The target is the phage head completion protein from Staphylococcus.

Target sequence: MRYDDRVNIVRKQDGAYNPDTGKKESINIVLFDNVPCNVNPLSPARAQASFGNVYQDITVIRLQRYNNDDLIRATHAYVNGRAYKIVKVVEYRHDIAIYANEVK

Starting binder sequence: SMSYKEETIALIEEIKELIAEDDEENLSEIYSKLQLAYINRFALAEQHPDDPDLEELLEVINKLAEEYKRMKEKFEREHNQ

This is the structural model for those sequences.
Amino acid sequence: MRYDDRVNIVRKQDGAYNPDTGKKESINIVLFDNVPCNVNPLSPARAQASFGNVYQDITVIRLQRYNNDDLIRATHAYVNGRAYKIVKVVEYRHDIAIYANEVK
Amino acid sequence: SMSYKEETIALIEEIKELIAEDDEENLSEIYSKLQLAYINRFALAEQHPDDPDLEELLEVINKLAEEYKRMKEKFEREHNQ
């Protein structure tokens, strides 16, 4: 598997209070910065017939497994100028798969 | 904790119930649960590629996705009156 792309992974958190402005603001907590990844649709070929758009909307972002517990809190991924909302993170023995929908 | 297989089966049953209610407000929840069902079924296939139920589970999820599509199209037609 080739890791030719680079991903930024964040936790987007609403409602954080900002004492300087007196308001709750959205905060992006960077969990991974510019990490090597592989990006593909969830399934090529055989499984695409008759599934409608539900299956085709899922993108898989794969990265090598690191000792980092922060991925369970991840909400968004940015790769190749596209924003993705994370649906689920699955940790395998040697890699991690992030299943996501493109935003916009 | 539940296995990916148990989660997939539970999601399938929940989707069936939501579709049977025939309520437009359920469409977004059905869509989200369908995505999770696909993801959990793929995770099952990666961890247990010899599980004999893999093809049946995928076929069931695909059938539910078609039912969702028909349900969505029905409500879209109702809005075009």
């Amino acid at each position: 598997m080739r890791y030719d792309d680079r991903v930024n992974i964040v936790r987007k958190q609403d409602g954080a209070y900002n004492p300087d402005t007196g308001k709750k603001e959205s905060i992006n907590i960077v969990l991974f910065d510019n990490v090597p990844c592989n990006v593909n649709p969830l399934s090529p070929a055989r499984a695409q017939a008759s599934f409608g758009n539900v299956y085709q909307d899922i993108t898989v972002i794969r990265l090598q497994r690191y000792n980092n517990d922060d991925l369970i809190r991840a909400t968004h991924a940015y790769v190749n100028g596209r924003a993705y909302k994370i649906v689920k993170v699955v940790e395998y023995r040697h890699d991690i798969a992030i299943y996501a929908n493109e935003v916009k | 904790s539940m296995s990916y297989k148990e989660e997939t089966i539970a999601l399938i049953e929940e989707i069936k119930e939501l579709i049977a209610e025939d309520d437009e407000e359920n469409l977004s929840e059905i869509y989200s649960k369908l995505q999770l069902a696909y993801i959990n079924r793929f995770a099952l296939a990666e961890q247990h590629p010899d599980d004999p139920d893999l093809e049946e589970l995928l076929e069931v999820i695909n059938k539910l996705a078609e039912e969702y599509k028909r349900m969505k199209e029905k409500f879209e037609r109702e809005h075009n009156q």

All structures and outcomes described here were predicted by computer, and none was confirmed by experiment.

The first variant was Y4->K + N62->R + K72->S. Binder Y4, on helix 1, had rested against target V90, and N62, on helix 3, against target F51; K72 had no regular partner. Given these edits, the model expected diminished binding. R62 of the binder still met F51, but K4 lay near target K88, and elsewhere binder Q35 lost its hydrogen bond to target N101 and binder F42 its contact with target Y55. Repulsion between the lysines may have contributed, though no edit was isolated.

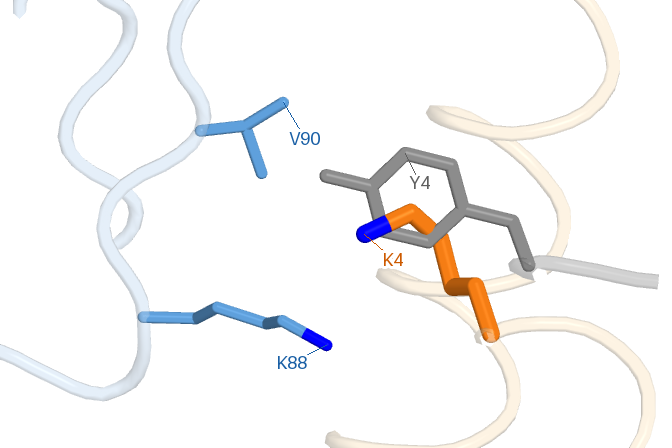
Y4->K near target K88 and V90, with the old side chain in gray, the new one in orange and target residues in blue. Each close-up shows one of several predicted models, with close polar atoms joined by dashes; only those that persist from model to model count as bonds in the text.

The edit E46->M replaced a helix 2 glutamate that formed a salt bridge with target R62 and both touched and hydrogen-bonded to target Y92. Adding it to the binder was predicted to make binding far weaker. No reliable arrangement of the complex emerged. Methionine cannot reproduce a carboxylate's polar interactions, on which the starting design appeared to depend.

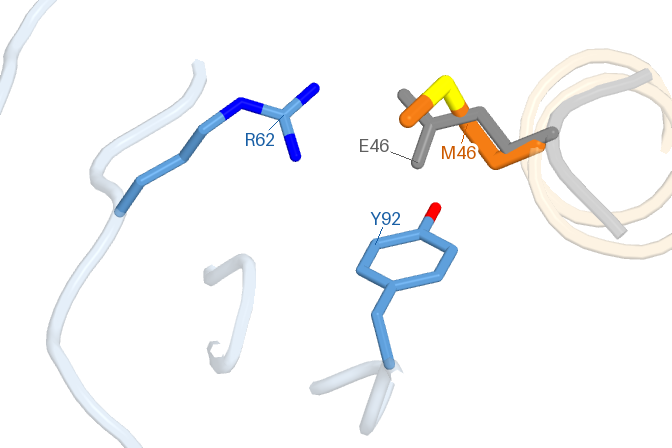
E46->M beside target R62 and Y92.

In Y38->L + I39->V + K72->R, two helix 2 side chains became smaller. Y38 had lain against target V54 and Y55, and I39 against target V87, K88 and Y99, while K72 made no lasting contact. The variant's computed affinity was lower than that of the starting design, and its placement was uncertain. Loss of hydrophobic bulk is a plausible cause, but it could not be assigned to either position.

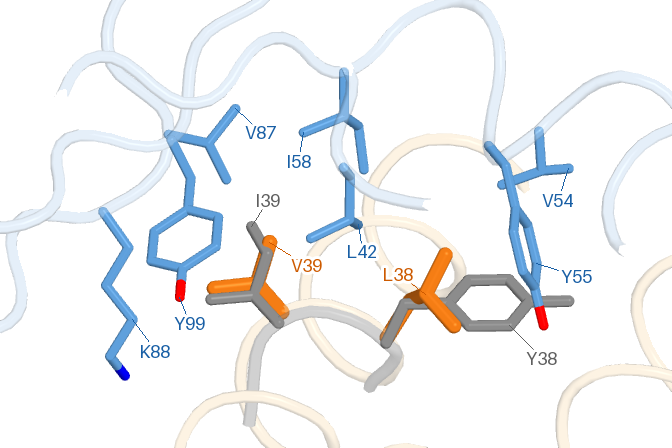
Y38->L and I39->V among target V54, Y55, V87, K88 and Y99.

The variant I39->Q + A43->L + E46->Y altered three successive turns of helix 2, where I39 had met target V87, K88 and Y99, A43 had met target V90, and E46 had engaged target R62 and Y92. With these edits, the model expected greatly diminished binding, and it could not place the binder with confidence. A polar amide at a largely nonpolar site, crowding where alanine had fitted, and loss of the salt bridge could each have played a part.

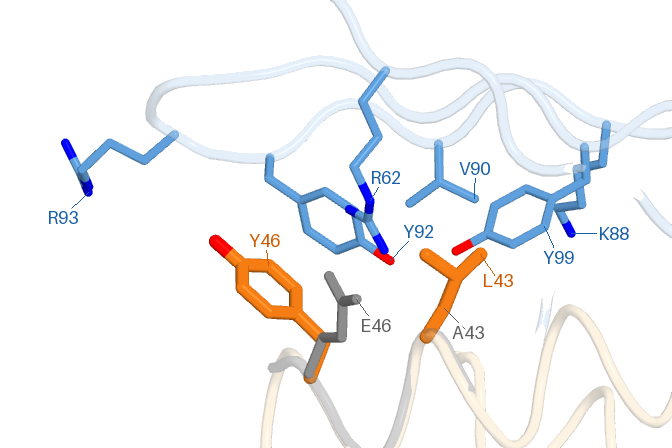
E46->Y and A43->L, laid onto the earlier design's pose, near target R62, V90 and Y92.

The edit E66->K reversed the charge of a helix 3 residue that only grazed target S50, F51 and G52. It was predicted to leave binding about the same. The lysine settled against F51, probably through its aliphatic stem, but this peripheral contact seemed to be worth little. The edit was not kept.

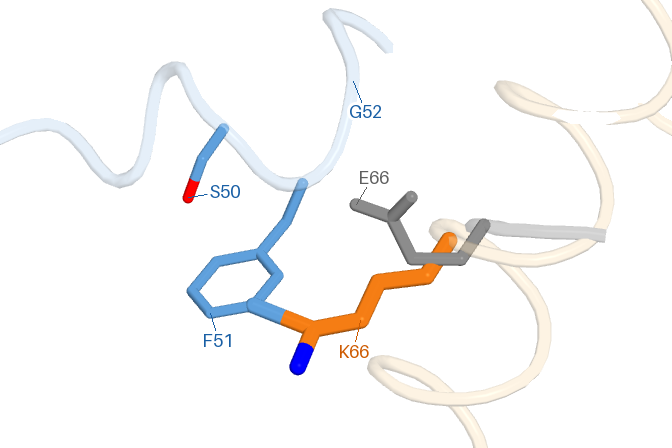
E66->K next to target S50, F51 and G52.

One turn away, N62->V exchanged the asparagine lying against target F51 for a branched, nonpolar residue. Modelled affinity fell below that of the best design so far. The valine merely brushed target S50. Binder Y38 traded target V54 for target L42, while binder Q35 and F42 lost their packing against target I58 and Y55, respectively. The edit may therefore have disturbed the seating of the neighboring helix as well.

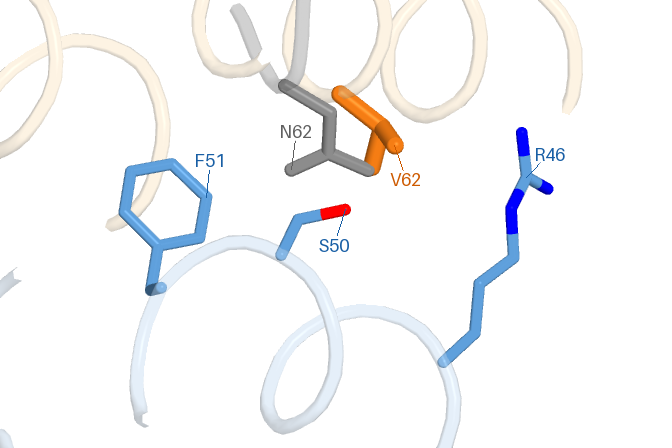
N62->V near target R46, S50 and F51.

The edit I39->Y put an aromatic ring where isoleucine had nestled among target V87, K88 and Y99. Given this edit, the model expected much poorer binding, and it offered no trustworthy geometry for the complex. The hollow formed by these residues probably suited the shape of isoleucine and could not accept a long, flat side chain.

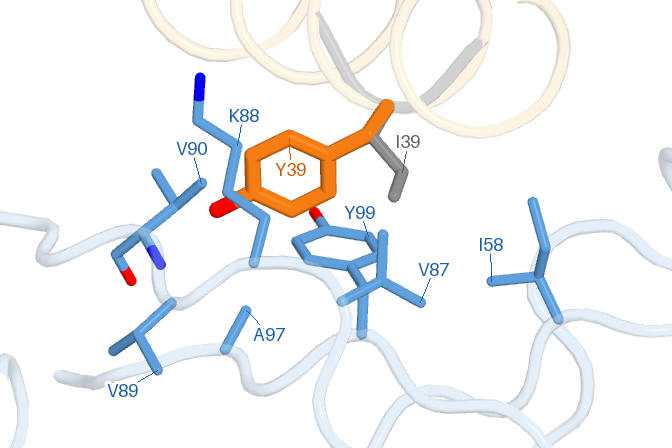
I39->Y, laid onto the earlier design's pose, among target V87, K88 and Y99.

With E46->L, the glutamate that paired with target R62 and hydrogen-bonded to target Y92 gave way to a hydrocarbon. Adding this edit was predicted to weaken binding greatly, and the new contacts could not be established. As with methionine, nonpolar surface apparently did not make up for the lost polar interactions in the starting design.

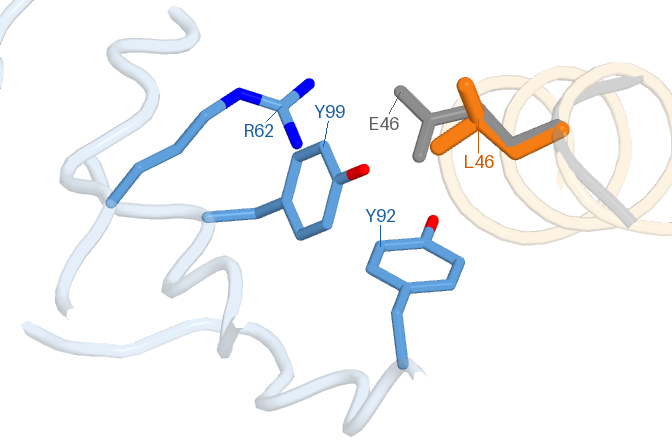
E46->L, laid onto the earlier design's pose, beside target R62, Y92 and Y99.

The edit N62->K placed a long, charged side chain where asparagine had touched target F51. Compared with the best design so far, the variant had lower predicted affinity. The lysine retained F51, yet binder Y31 lost its hydrogen bond to target D57, binder F42 parted from target Y55, and binder Y38 again exchanged target V54 for target L42. Touching F51 was seemingly not enough; asparagine may have allowed a better fit along helix 2.

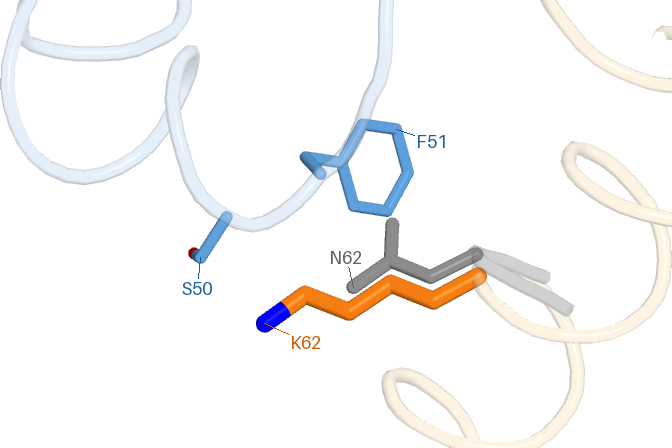
N62->K beside target S50 and F51.

Next came Y4->L + Y31->K + E66->K. Y4 had contacted target V90, Y31 on helix 2 had covered target V54 while hydrogen-bonding to target D57, and E66 had skimmed the surface around target F51. For this combination the model expected diminished binding, with no dependable placement of the binder. Since E66->K alone had been neutral, the loss of one or both tyrosines was the likelier cause.

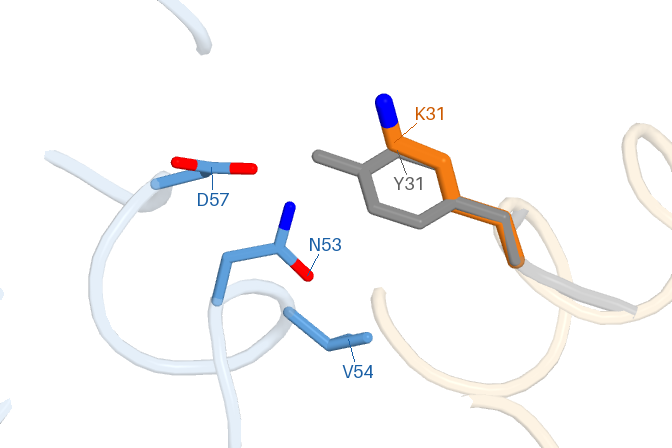
Y31->K, laid onto the earlier design's pose, near target N53, V54 and D57.

The edit Q35->L removed a helix 2 glutamine that leaned on target I58 and hydrogen-bonded to target N101. Introducing it was predicted to make binding far weaker, and the complex was left poorly defined. Leucine is similar in size but has no side-chain donor or acceptor, which suggested that the bond to N101, or the slimmer shape of glutamine, helped to position the helix.

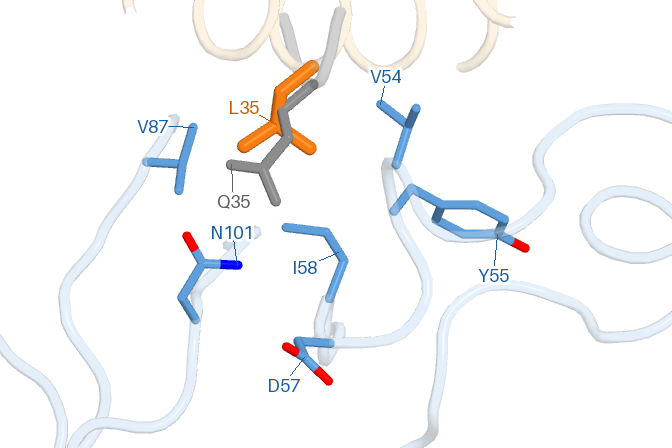
Q35->L among target V54, I58 and N101.

The variant N62->F + K63->S + E66->K was confined to helix 3. N62 had met target F51, K63 had no consistent partner, and E66 had lightly touched target S50, F51 and G52. Its computed affinity was far below that of the starting design, still the best design so far. No credible contacts could be read. The result agreed with the earlier replacements of N62, although a contribution from the other edits could not be excluded.

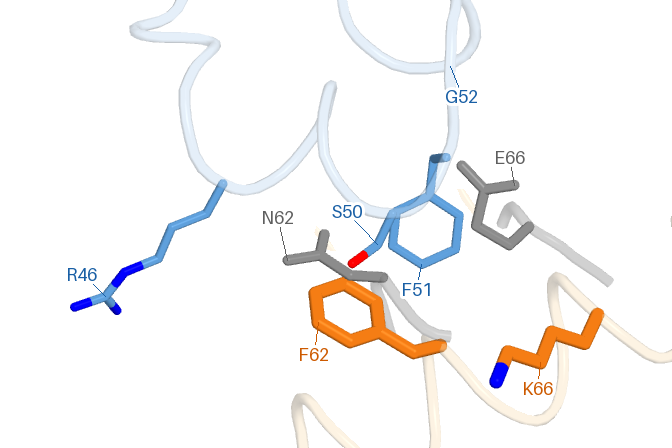
N62->F and E66->K near target R46, S50, F51 and G52.

The edit N40->D changed a helix 2 amide, hydrogen-bonded to target K88, into a carboxylate. Given this edit, the model expected improved binding. D40 formed a salt bridge with the same lysine, which in the starting design also paired with binder E7. Aspartate has nearly the shape of asparagine, so it probably added electrostatic attraction without upsetting the packing next door at I39. This variant became the best design so far.

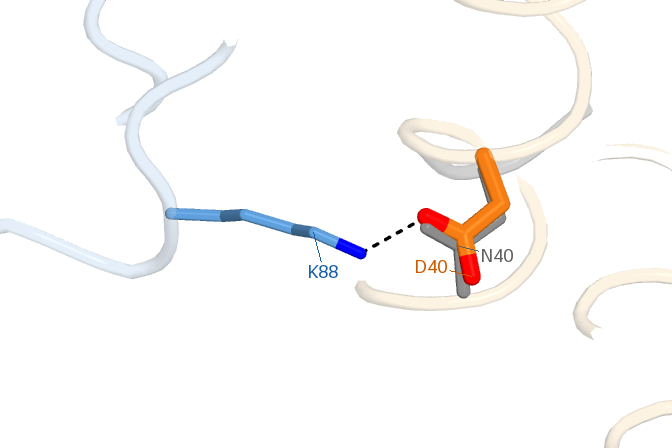
N40->D beside target K88.

On that background, F42->H replaced a helix 2 phenylalanine that lay against target L42 and Y55. Adding it was predicted to make binding tighter. The histidine kept the contact with target L42 and both touched and hydrogen-bonded to target Y99, while binder L58, on helix 3, took up contact with target Y55. A smaller ring bearing nitrogen atoms seemed well suited to a site offering both nonpolar surface and a tyrosine hydroxyl. The edit was carried forward with N40->D.

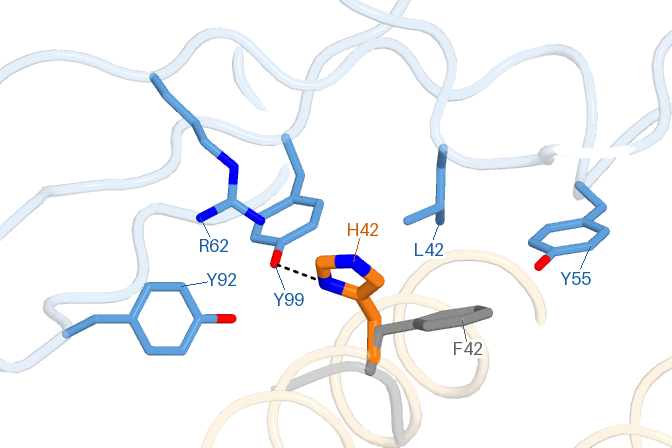
F42->H among target L42, Y55 and Y99.

The following variant added E46->M + E66->K + Y68->E. At this stage E46 formed a salt bridge with target R62 and touched target Y92, E66 scarcely reached target F51, and Y68, on helix 3, rested on target V54. Predicted affinity was higher than that of the best design so far, and all three edits were kept. M46 lay against Y92 without the salt bridge, K66 met F51, and E68 had no stable partner. These contacts did not readily explain the gain. Methionine, so costly earlier, was now tolerated, perhaps because D40 and H42 secured helix 2.

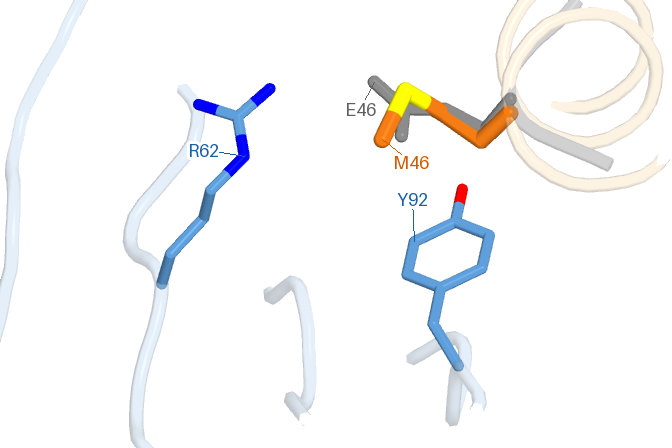
E46->M with target R62 and Y92.

The edit M46->E then returned glutamate to the position where methionine touched target Y92. The model expected essentially unaltered binding, and M46 was retained. Glutamate recovered the salt bridge to target R62 and still touched Y92, so that ion pair appeared to offer no net advantage in this setting. The preceding gain thus probably came from the helix 3 edits. E66->K had been neutral in the starting design, but Y68->E was never tried alone, and their shares remained unresolved.

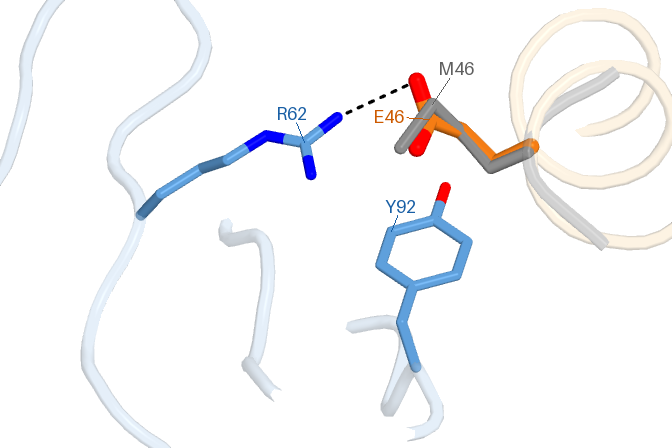
M46->E with target R62 and Y92.

The edit I39->L substituted an isomer for the isoleucine held among target V87, K88 and Y99. It was predicted to make binding far weaker and was not kept. The binder could no longer be placed reliably. Leucine matches isoleucine in volume and nearly in hydrophobicity but branches one carbon farther from the backbone, so this site appeared to discriminate by shape.

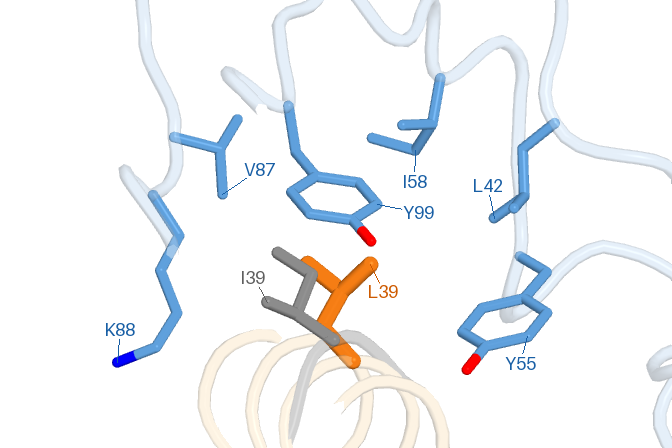
I39->L among target V87, K88 and Y99.

The best design overall carried N40->D + F42->H + E46->M + E66->K + Y68->E. Its predicted binding was far better than that of the starting design, and its interface was modelled with confidence.

Final binder sequence: SMSYKEETIALIEEIKELIAEDDEENLSEIYSKLQLAYIDRHALAMQHPDDPDLEELLEVINKLAKEEKRMKEKFEREHNQ

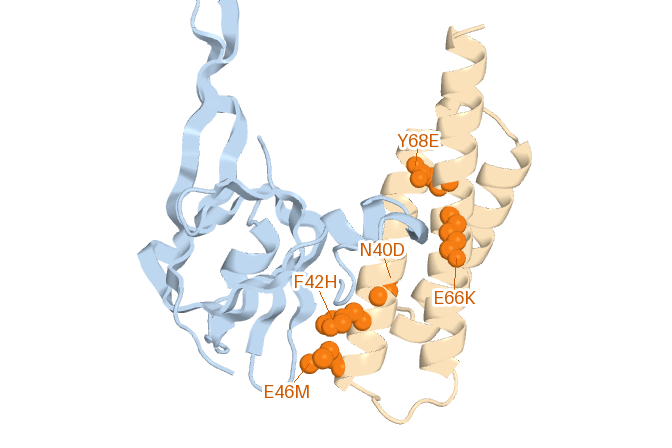
The whole final complex, with the target in pale blue, the binder in pale orange and the side chains that differ from the start as orange spheres.

The predictions favored a binder whose helix 2 carried the interface through close fit and well-placed polar groups. Position 39 called for isoleucine against target V87, K88 and Y99, and position 35 for glutamine reaching target N101. Aspartate was preferred at 40, opposite target K88, and histidine at 42, where it could both pack and hydrogen-bond to target Y99. Tyrosines at 31 and 38 covered the region around target V54, although the evidence for them came only from combined edits. Position 46 needed glutamate, paired with target R62, in the starting design, whereas methionine against target Y92 served equally in the final one. On helix 3, the model favored asparagine at 62 beside target F51, along with lysine at 66 and glutamate at 68 taken together.

The predictions argued against reshaping binder position 39, even to leucine, against exchanging the amide at 35 for leucine, and against replacing N62 with either a nonpolar or a positively charged side chain. More tentatively, they disfavored a positive charge at binder position 4, near target K88. They also cautioned against giving up the salt bridge at binder position 46 before the rest of the interface had been reinforced.